The target is YocH, a cell wall-binding protein from Jeotgalibaca porci; the sequence used here may be just one domain of it. The site is a patch of strands bearing hydrophobic side chains, bordered by mostly polar loops.

Target sequence: MAAENAEKETEPAKEESNEKPKEDTSKEEVPTSGATRMMESTAYSYSEPGSGHITASGLDLYDNPQAIAVDPSVIPLNSIVNVEGYGVAIAADTGGAIKGNIIDVHFTTVEKCVAWGRRQVKVTVMS

Starting minibinder, 64 residues long: RRNFFAAFRDDIKRRLARGEDVTDADFERWYDDYERENGGDPAMPLSRRAGRAMFLHFLRQAAQ

This is the structural model for those sequences.
């Protein structure tokens, strides 16, 4: 007897991780004072070509180089934060690649940015 | 318990709402208190220069 028309819903399975993917519906709550979370951090410098020195919130990095870029929907602009290994800073900037659980800490030199690298850090919203 | 930063921002807002000047002497008192309670903590470094710039930034923002 004829086999029936088989329809193959074939998606090449990649890895055989049988767990659910990451949820994309986790709405980040606006952090309250004292809230701590783990975030991924890179670094940038106003001294890099094409960089400006005035942040999105109007901070002049020449006057205050101790600042970070954030996703404002996660950490409101002008929040005071402590970033593990970096120190107390203002969340004064944004960036096209700085979204969700990512931050970008500022240094005055590219050498310090390279030494920082990309790392996981505790971030505490202080105010 | 550390609420230095919340108290710092609240005081700036409160004084500006009253029409008071917020001055460098106000920053120096806040920073001296901060250093006395938190100075030398390698997990939360804040230089006086960075603290002053933060103070001026929030003052400018609050006066907007």
């Amino acid at each position: 007897m004829a086999a029936e028309n088989a329809e193959k819903e074939t998606e090449p399975a990649k890895e055989e991780s049988n767990e659910k993917p990451k949820e994309d519906t986790s709405k980040e709550e606006v952090p309250t004072s004292g809230a701590t979370r783990m975030m991924e951090s890179t670094a940038y410098s106003y001294s890099e070509p094409g960089s400006g020195h005035i942040t999105a919130s109007g901070l002049d990095l020449y006057d205050n180089p101790q600042a970070i870029a954030v996703d404002p929907s996660v950490i409101p602009l002008n929040s005071i934060v402590n970033v593990e290994g970096y120190g107390v800073a203002i969340a004064a900037d944004t960036g096209g690649a700085i979204k969700g659980n990512i931050i970008d800490v500022h240094f005055t030199t590219v050498e310090k940015c390279v030494a920082w690298g990309r790392r996981q850090v505790k971030v505490t919203v202080m105010s | 318990r550390r609420n230095f930063f919340a108290a710092f921002r609240d005081d700036i807002k409160r004084r500006l709402a009253r029409g008071e000047d917020v001055t460098d002497a106000d920053f120096e008192r806040w920073y001296d208190d901060y250093e006395r309670e938190n100075g030398g903590d390698p997990a939360m470094p804040l230089s006086r220069r960075a603290g002053r710039a933060m103070f001026l930034h929030f003052l400018r923002q609050a006066a907007q």

The target's Ile80, Val88, Ile90 and Met126 form the nonpolar middle of the site, with Ser57, Leu59, Asn64, Asn78 and Asn82 around them. The binder meets this surface with its first helix (Phe5 and Arg9), a loop (Ala43 to Leu46) and its third helix (Ala53, Met54, His57, Phe58 and Gln61). All structures and binding outcomes here are computed, not measured. Each candidate is made from the best design so far, called the template, and compared with it.

The first candidate carries H57F. The binder's His57, in the third helix, rests against the target's Leu59 and Ile90 and hydrogen-bonds to Asn78. The variant is predicted to associate with the target more readily than the starting design, and it becomes the template. Phenylalanine loses the hydrogen bond but lies against Leu59, Asn78 and Ile90. A nonpolar ring probably suits the leucine and isoleucine well enough to repay that loss.

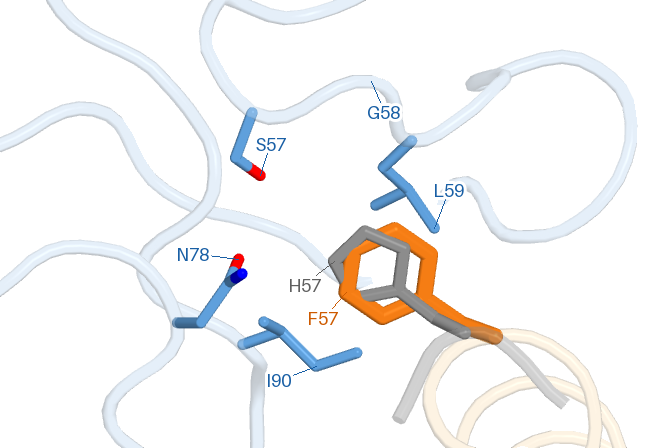
H57F, with the old side chain in gray, the new one in orange, and the target's Ser57, Gly58, Leu59, Asn78 and Ile90 in blue. These views use one predicted model apiece and draw its polar contacts as dashes; only those that persist from model to model count as bonds in the text.

F57W enlarges the same ring, which now contacts the target's Leu59, Asn78 and Ile90. In modelled binding it badly underperforms the template, so Phe57 stays. Tryptophan keeps Leu59 and Ile90 but trades Asn78 for the target's Ser57 and Gly58, which suggests that it cannot settle where phenylalanine does.

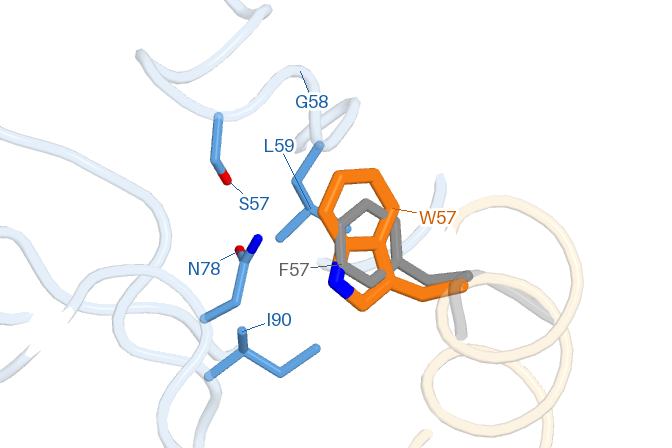
F57W near the target's Leu59, Asn78 and Ile90, with the earlier binder laid onto the new pose.

In the first helix, F5L replaces a ring that covers the target's Ile80, Val88 and Met126. Predicted binding trails far behind the template's, and no reliable bound arrangement emerges. Leucine is hydrophobic too, but may be too small to span this patch.

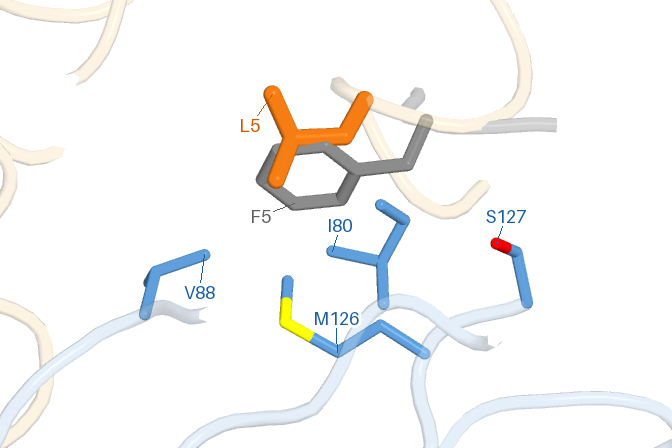
F5L beside the target's Ile80, Val88, Met126 and Ser127.

M54L changes a third-helix methionine lying on the target's Ile80 and Ile90. This candidate is dropped, since it is expected to bind far worse. Its position on the target is uncertain, but a flexible, unbranched methionine plausibly fits against the isoleucines in a way that forked leucine cannot.

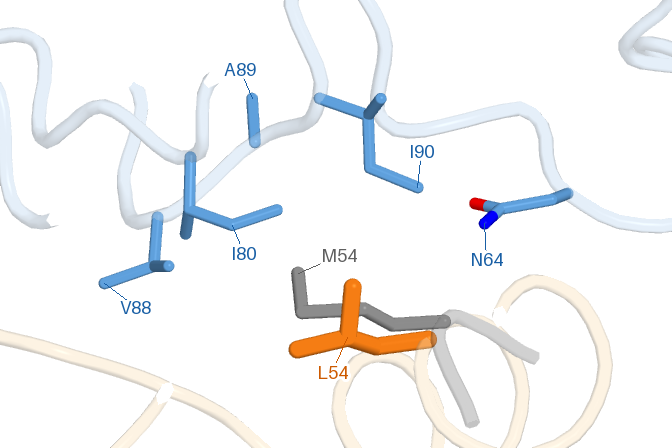
M54L with the target's Asn64, Ile80, Val88 and Ile90.

G51A and Q61K come together in the third helix. Gly51 has no steady contact with the target, and in the current template Gln61 only grazes the target's Ser57 and Asn78. The pair is a predicted improvement, and both changes are carried forward. Lys61 hydrogen-bonds to the backbone of Ser57, while Ala51 still makes no lasting contact. Lysine may secure the edge of the interface and alanine may steady the helix, but neither can be credited alone.

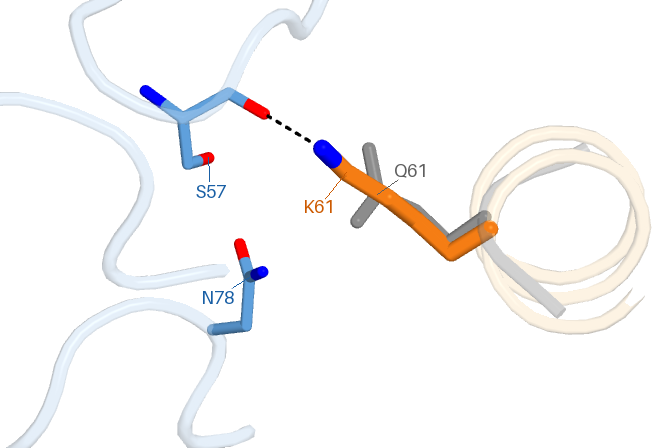
Q61K next to the target's Ser57 and Asn78.

The next candidate combines F5L with A6Y. Phe5 sits on the target's Ile80, Val88 and Met126, while Ala6 just brushes Ser127. The variant is predicted to associate far less readily than the template and is set aside, with no dependable placement. F5L did similar harm alone, so tyrosine offers no evident rescue.

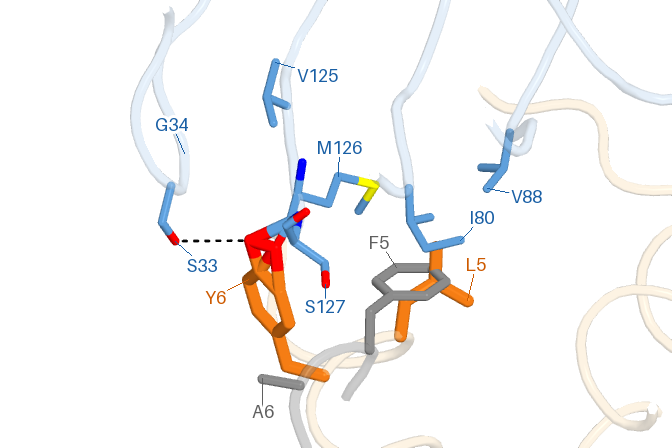
F5L and A6Y among the target's Ser33, Ile80, Val88, Met126 and Ser127.

A53I enlarges a third-helix alanine that touches the target's Asn64. In computed binding it greatly underperforms the template, which stays unchanged. No trustworthy contacts emerge. Isoleucine branches right beside the backbone, and that bulk may be hard to accommodate at this point in the helix.

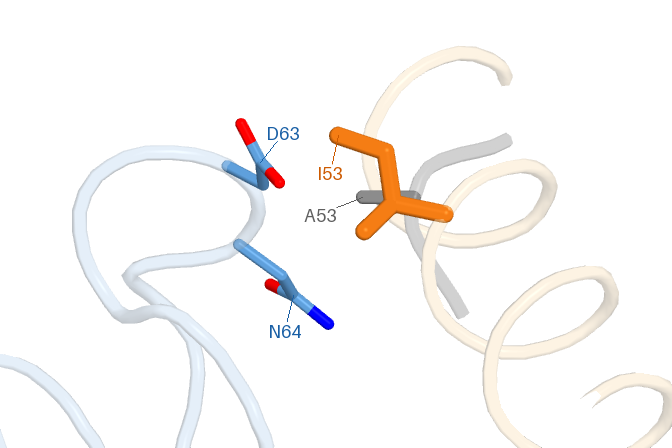
A53I facing the target's Asp63 and Asn64.

L46P and F57V alter the loop and third helix together. Leu46 leans on the target's Val88, and Phe57 on Leu59, Asn78 and Ile90. Expected binding falls far short of the template's, with no convincing complex, and neither change is kept. Proline could distort the loop and valine could be too short to replace the ring, but their effects cannot be separated.

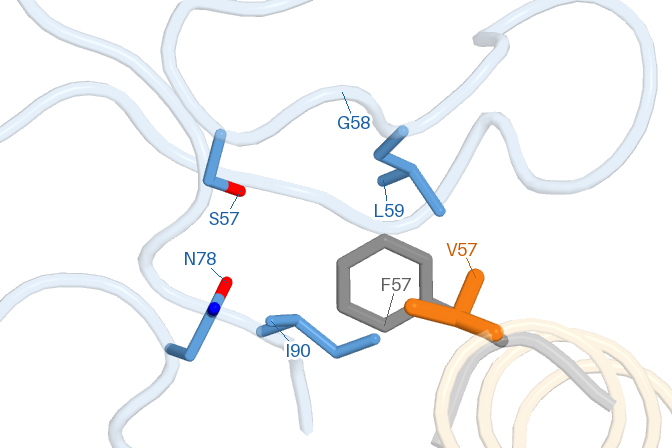
F57V laid onto the earlier pose, near the target's Leu59, Asn78 and Ile90.

A53L returns to the binder's alanine beside the target's Asn64. This one is a keeper: it is predicted to bind better and becomes the template. Leu53 touches the same asparagine, so the contacts alone do not explain the gain. Leucine branches farther from the backbone than isoleucine and suits helices better, which may let it add surface without crowding.

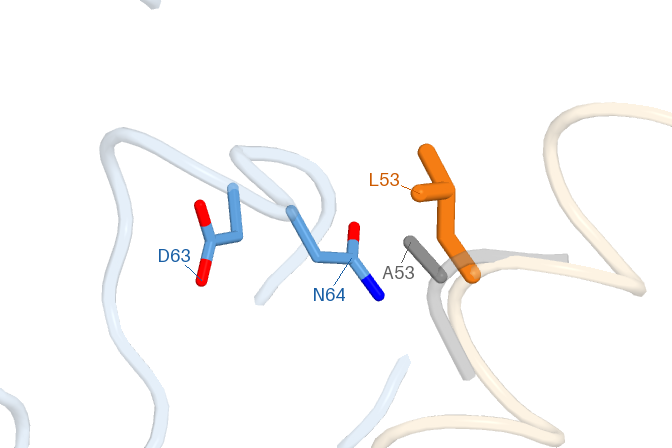
A53L facing the target's Asp63 and Asn64.

F5W with L53A enlarges the ring on the target's Ile80, Val88 and Met126 and trims the leucine on Asn64. The prediction is a large impairment, and the template stands. Trp5 retains Ile80 and Val88 but loses Met126, while Ala53 still touches Asn64. Undoing the earlier gain probably costs something, and the lost methionine contact may add to it.

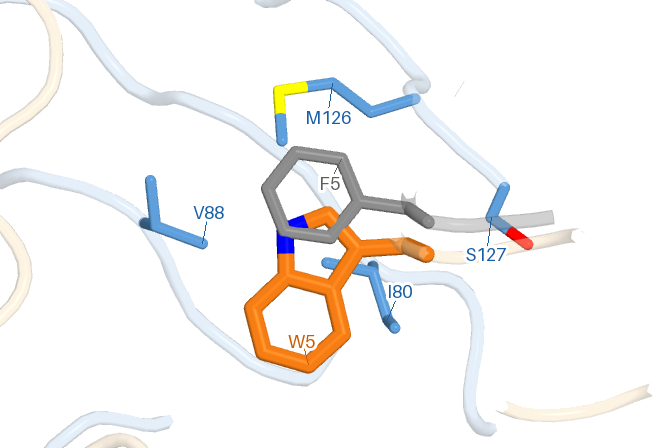
F5W beside the target's Ile80, Val88, Met126 and Ser127.

D41S removes a negative charge from a binder loop position with no steady target contact. The variant is modelled as associating far less readily than the template and is discarded. It has no well-defined placement, and the contacts do not say why. Aspartate may help shape the loop leading into the interface.

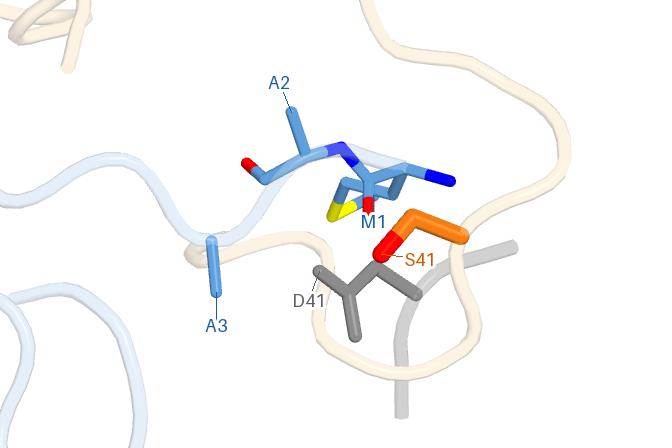
D41S laid onto the earlier pose, with the target's Met1, Ala2 and Ala3.

K61R keeps the positive charge of the lysine that hydrogen-bonds to the backbone of the target's Ser57. In predicted binding it underperforms the template by a wide margin, so Lys61 remains. The binder shifts, and arginine only skims the target's Ser57 and Asn78. Charge alone seems insufficient; the shape and reach of the donor probably matter.

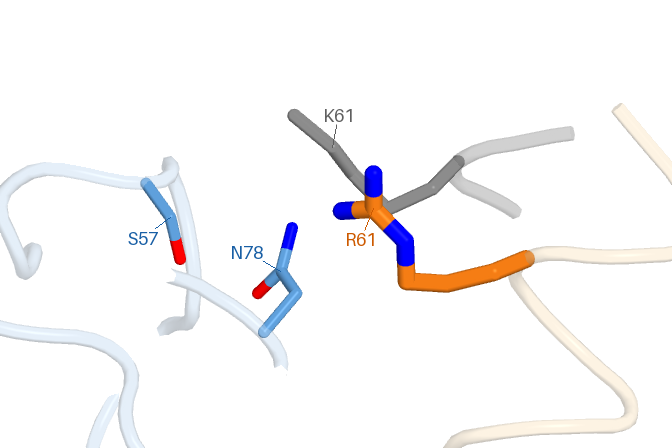
K61R next to the target's Ser57 and Asn78.

R9L replaces a first-helix arginine that hydrogen-bonds to the backbone of the target's Asn78 and lies along Ile80. Computed binding lags far behind the template's, with no reliable placement, and Arg9 is retained. Leucine offers nonpolar surface but has no side-chain donor, a likely reason for the loss.

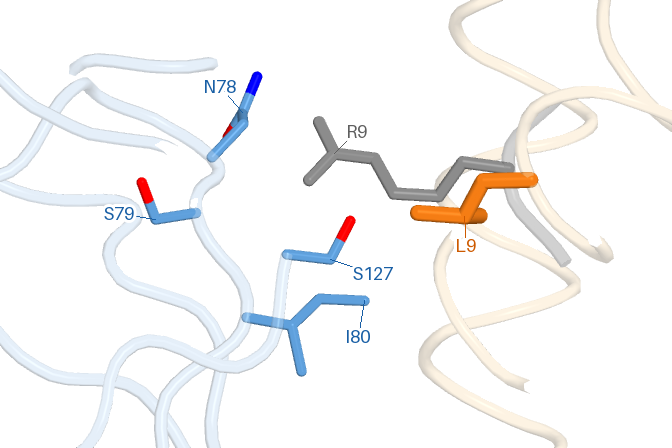
R9L laid onto the earlier pose, near the target's Asn78, Ser79 and Ile80.

D41L puts a hydrophobic residue in place of the loop aspartate, which has no lasting partner on the target. It is dropped, with far worse predicted binding and an unresolved position. Since serine and leucine both fare poorly, aspartate's charge or local hydrogen bonding may matter, though the interface offers no direct explanation.

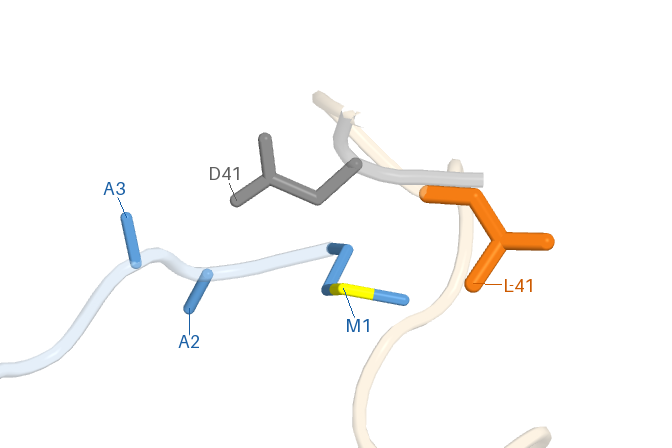
D41L laid onto the earlier pose, with the target's Met1, Ala2 and Ala3.

N3Y is paired with F58V. In the template, Asn3, just ahead of the first helix, hydrogen-bonds to the target's Ser33 and the backbone of Met126. Phe58, in the third helix, presses on the target's Asn78, Ile80 and Ile90. A severe impairment is predicted, without a credible complex, and both changes are left behind. Lost hydrogen bonds, reduced hydrophobic cover or both could be responsible.

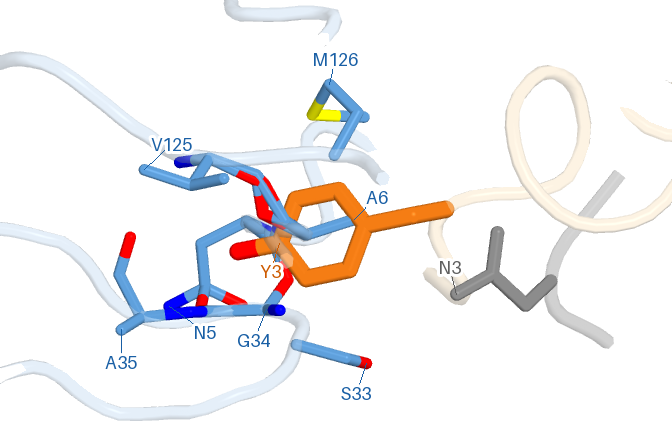
N3Y laid onto the earlier pose, near the target's Ser33, Gly34 and Met126.

L46F puts a ring where the loop's leucine meets the target's Val88. The variant is expected to associate much less readily than the template, so Leu46 stays. Its contacts cannot be assigned with confidence, but a rigid ring may be too bulky for this close approach to the strand.

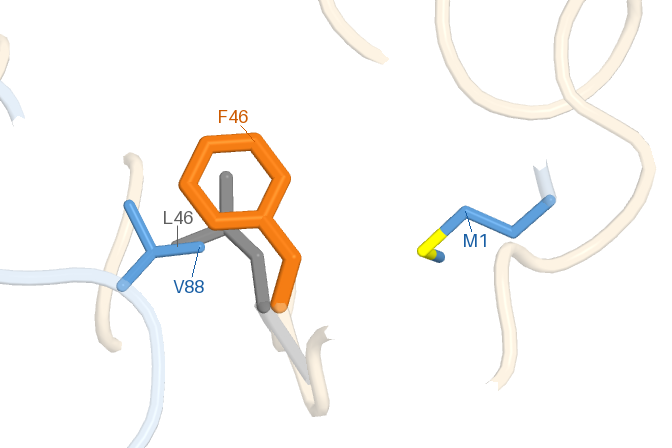
L46F laid onto the earlier pose, with the target's Met1 and Val88.

G39M adds a side chain to a binder loop glycine that makes no consistent target contact. In modelled binding it heavily underperforms the template and is not kept. There is no clear bound arrangement to explain this. Glycine permits backbone angles that strain other residues, and the loop may need them.

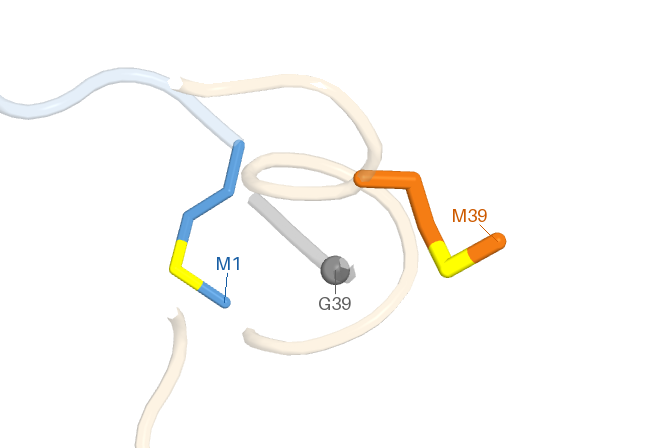
G39M laid onto the earlier pose, with the target's Met1.

F5M and G39Y replace both the ring on the target's Ile80, Val88 and Met126 and that same loop glycine. Predicted binding trails the template's by a long way, with no settled placement, and the template is unchanged. Other changes at each position have already fared poorly, so either could account for the result.

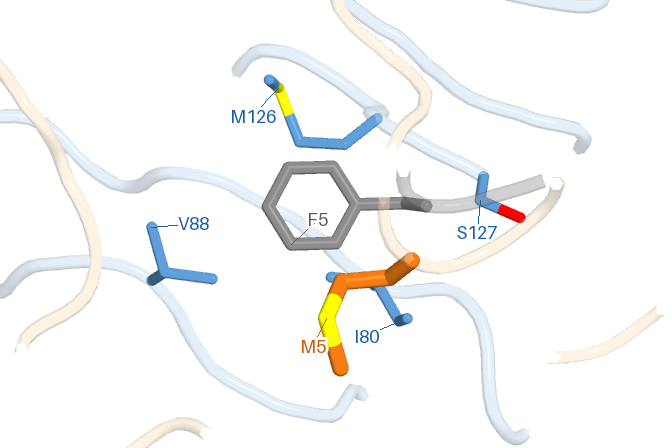
F5M laid onto the earlier pose, near the target's Ile80, Val88 and Met126.

The best design overall carries H57F, G51A, Q61K and A53L. It is predicted to bind far better than the starting design, and its interface is modelled with confidence.

Final sequence: RRNFFAAFRDDIKRRLARGEDVTDADFERWYDDYERENGGDPAMPLSRRAARLMFLFFLRKAAQ

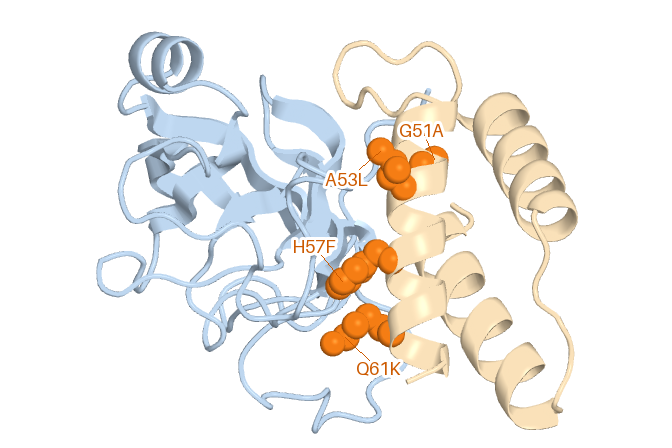
The final complex, with the target in pale blue, the binder in pale orange and the side chains that differ from the start as orange spheres.

The predictions favor a binder that covers the target's hydrophobic patch with closely fitted side chains. That means phenylalanine at binder position 5 over Ile80, Val88 and Met126, methionine at 54 and phenylalanine at 58 over Ile80 and Ile90, and phenylalanine at 57 against Leu59 and Ile90. Leucine suits position 46, against the target's Val88, and position 53, against Asn64. The case for Phe58 is less direct, since it is changed only as part of a pair.

Around this core, the favored design hydrogen-bonds to the target's backbone: Asn3 to Met126, Arg9 to Asn78, Lys61 to Ser57, and the backbone of Pro45 to Val88. It also keeps Ala51, which arrives with Lys61, and the loop's Gly39 and Asp41, which appear to matter without steady target contact.

The predictions argue against replacing those loop residues, removing the donor at binder position 9, or assuming that similar side chains are interchangeable. Leucine at 5 or 54, phenylalanine at 46, isoleucine at 53, tryptophan at 57 and arginine at 61 all preserve the general chemistry, yet each is predicted to bind far worse. This target appears to want a particular shape at each position, along with suitable chemistry.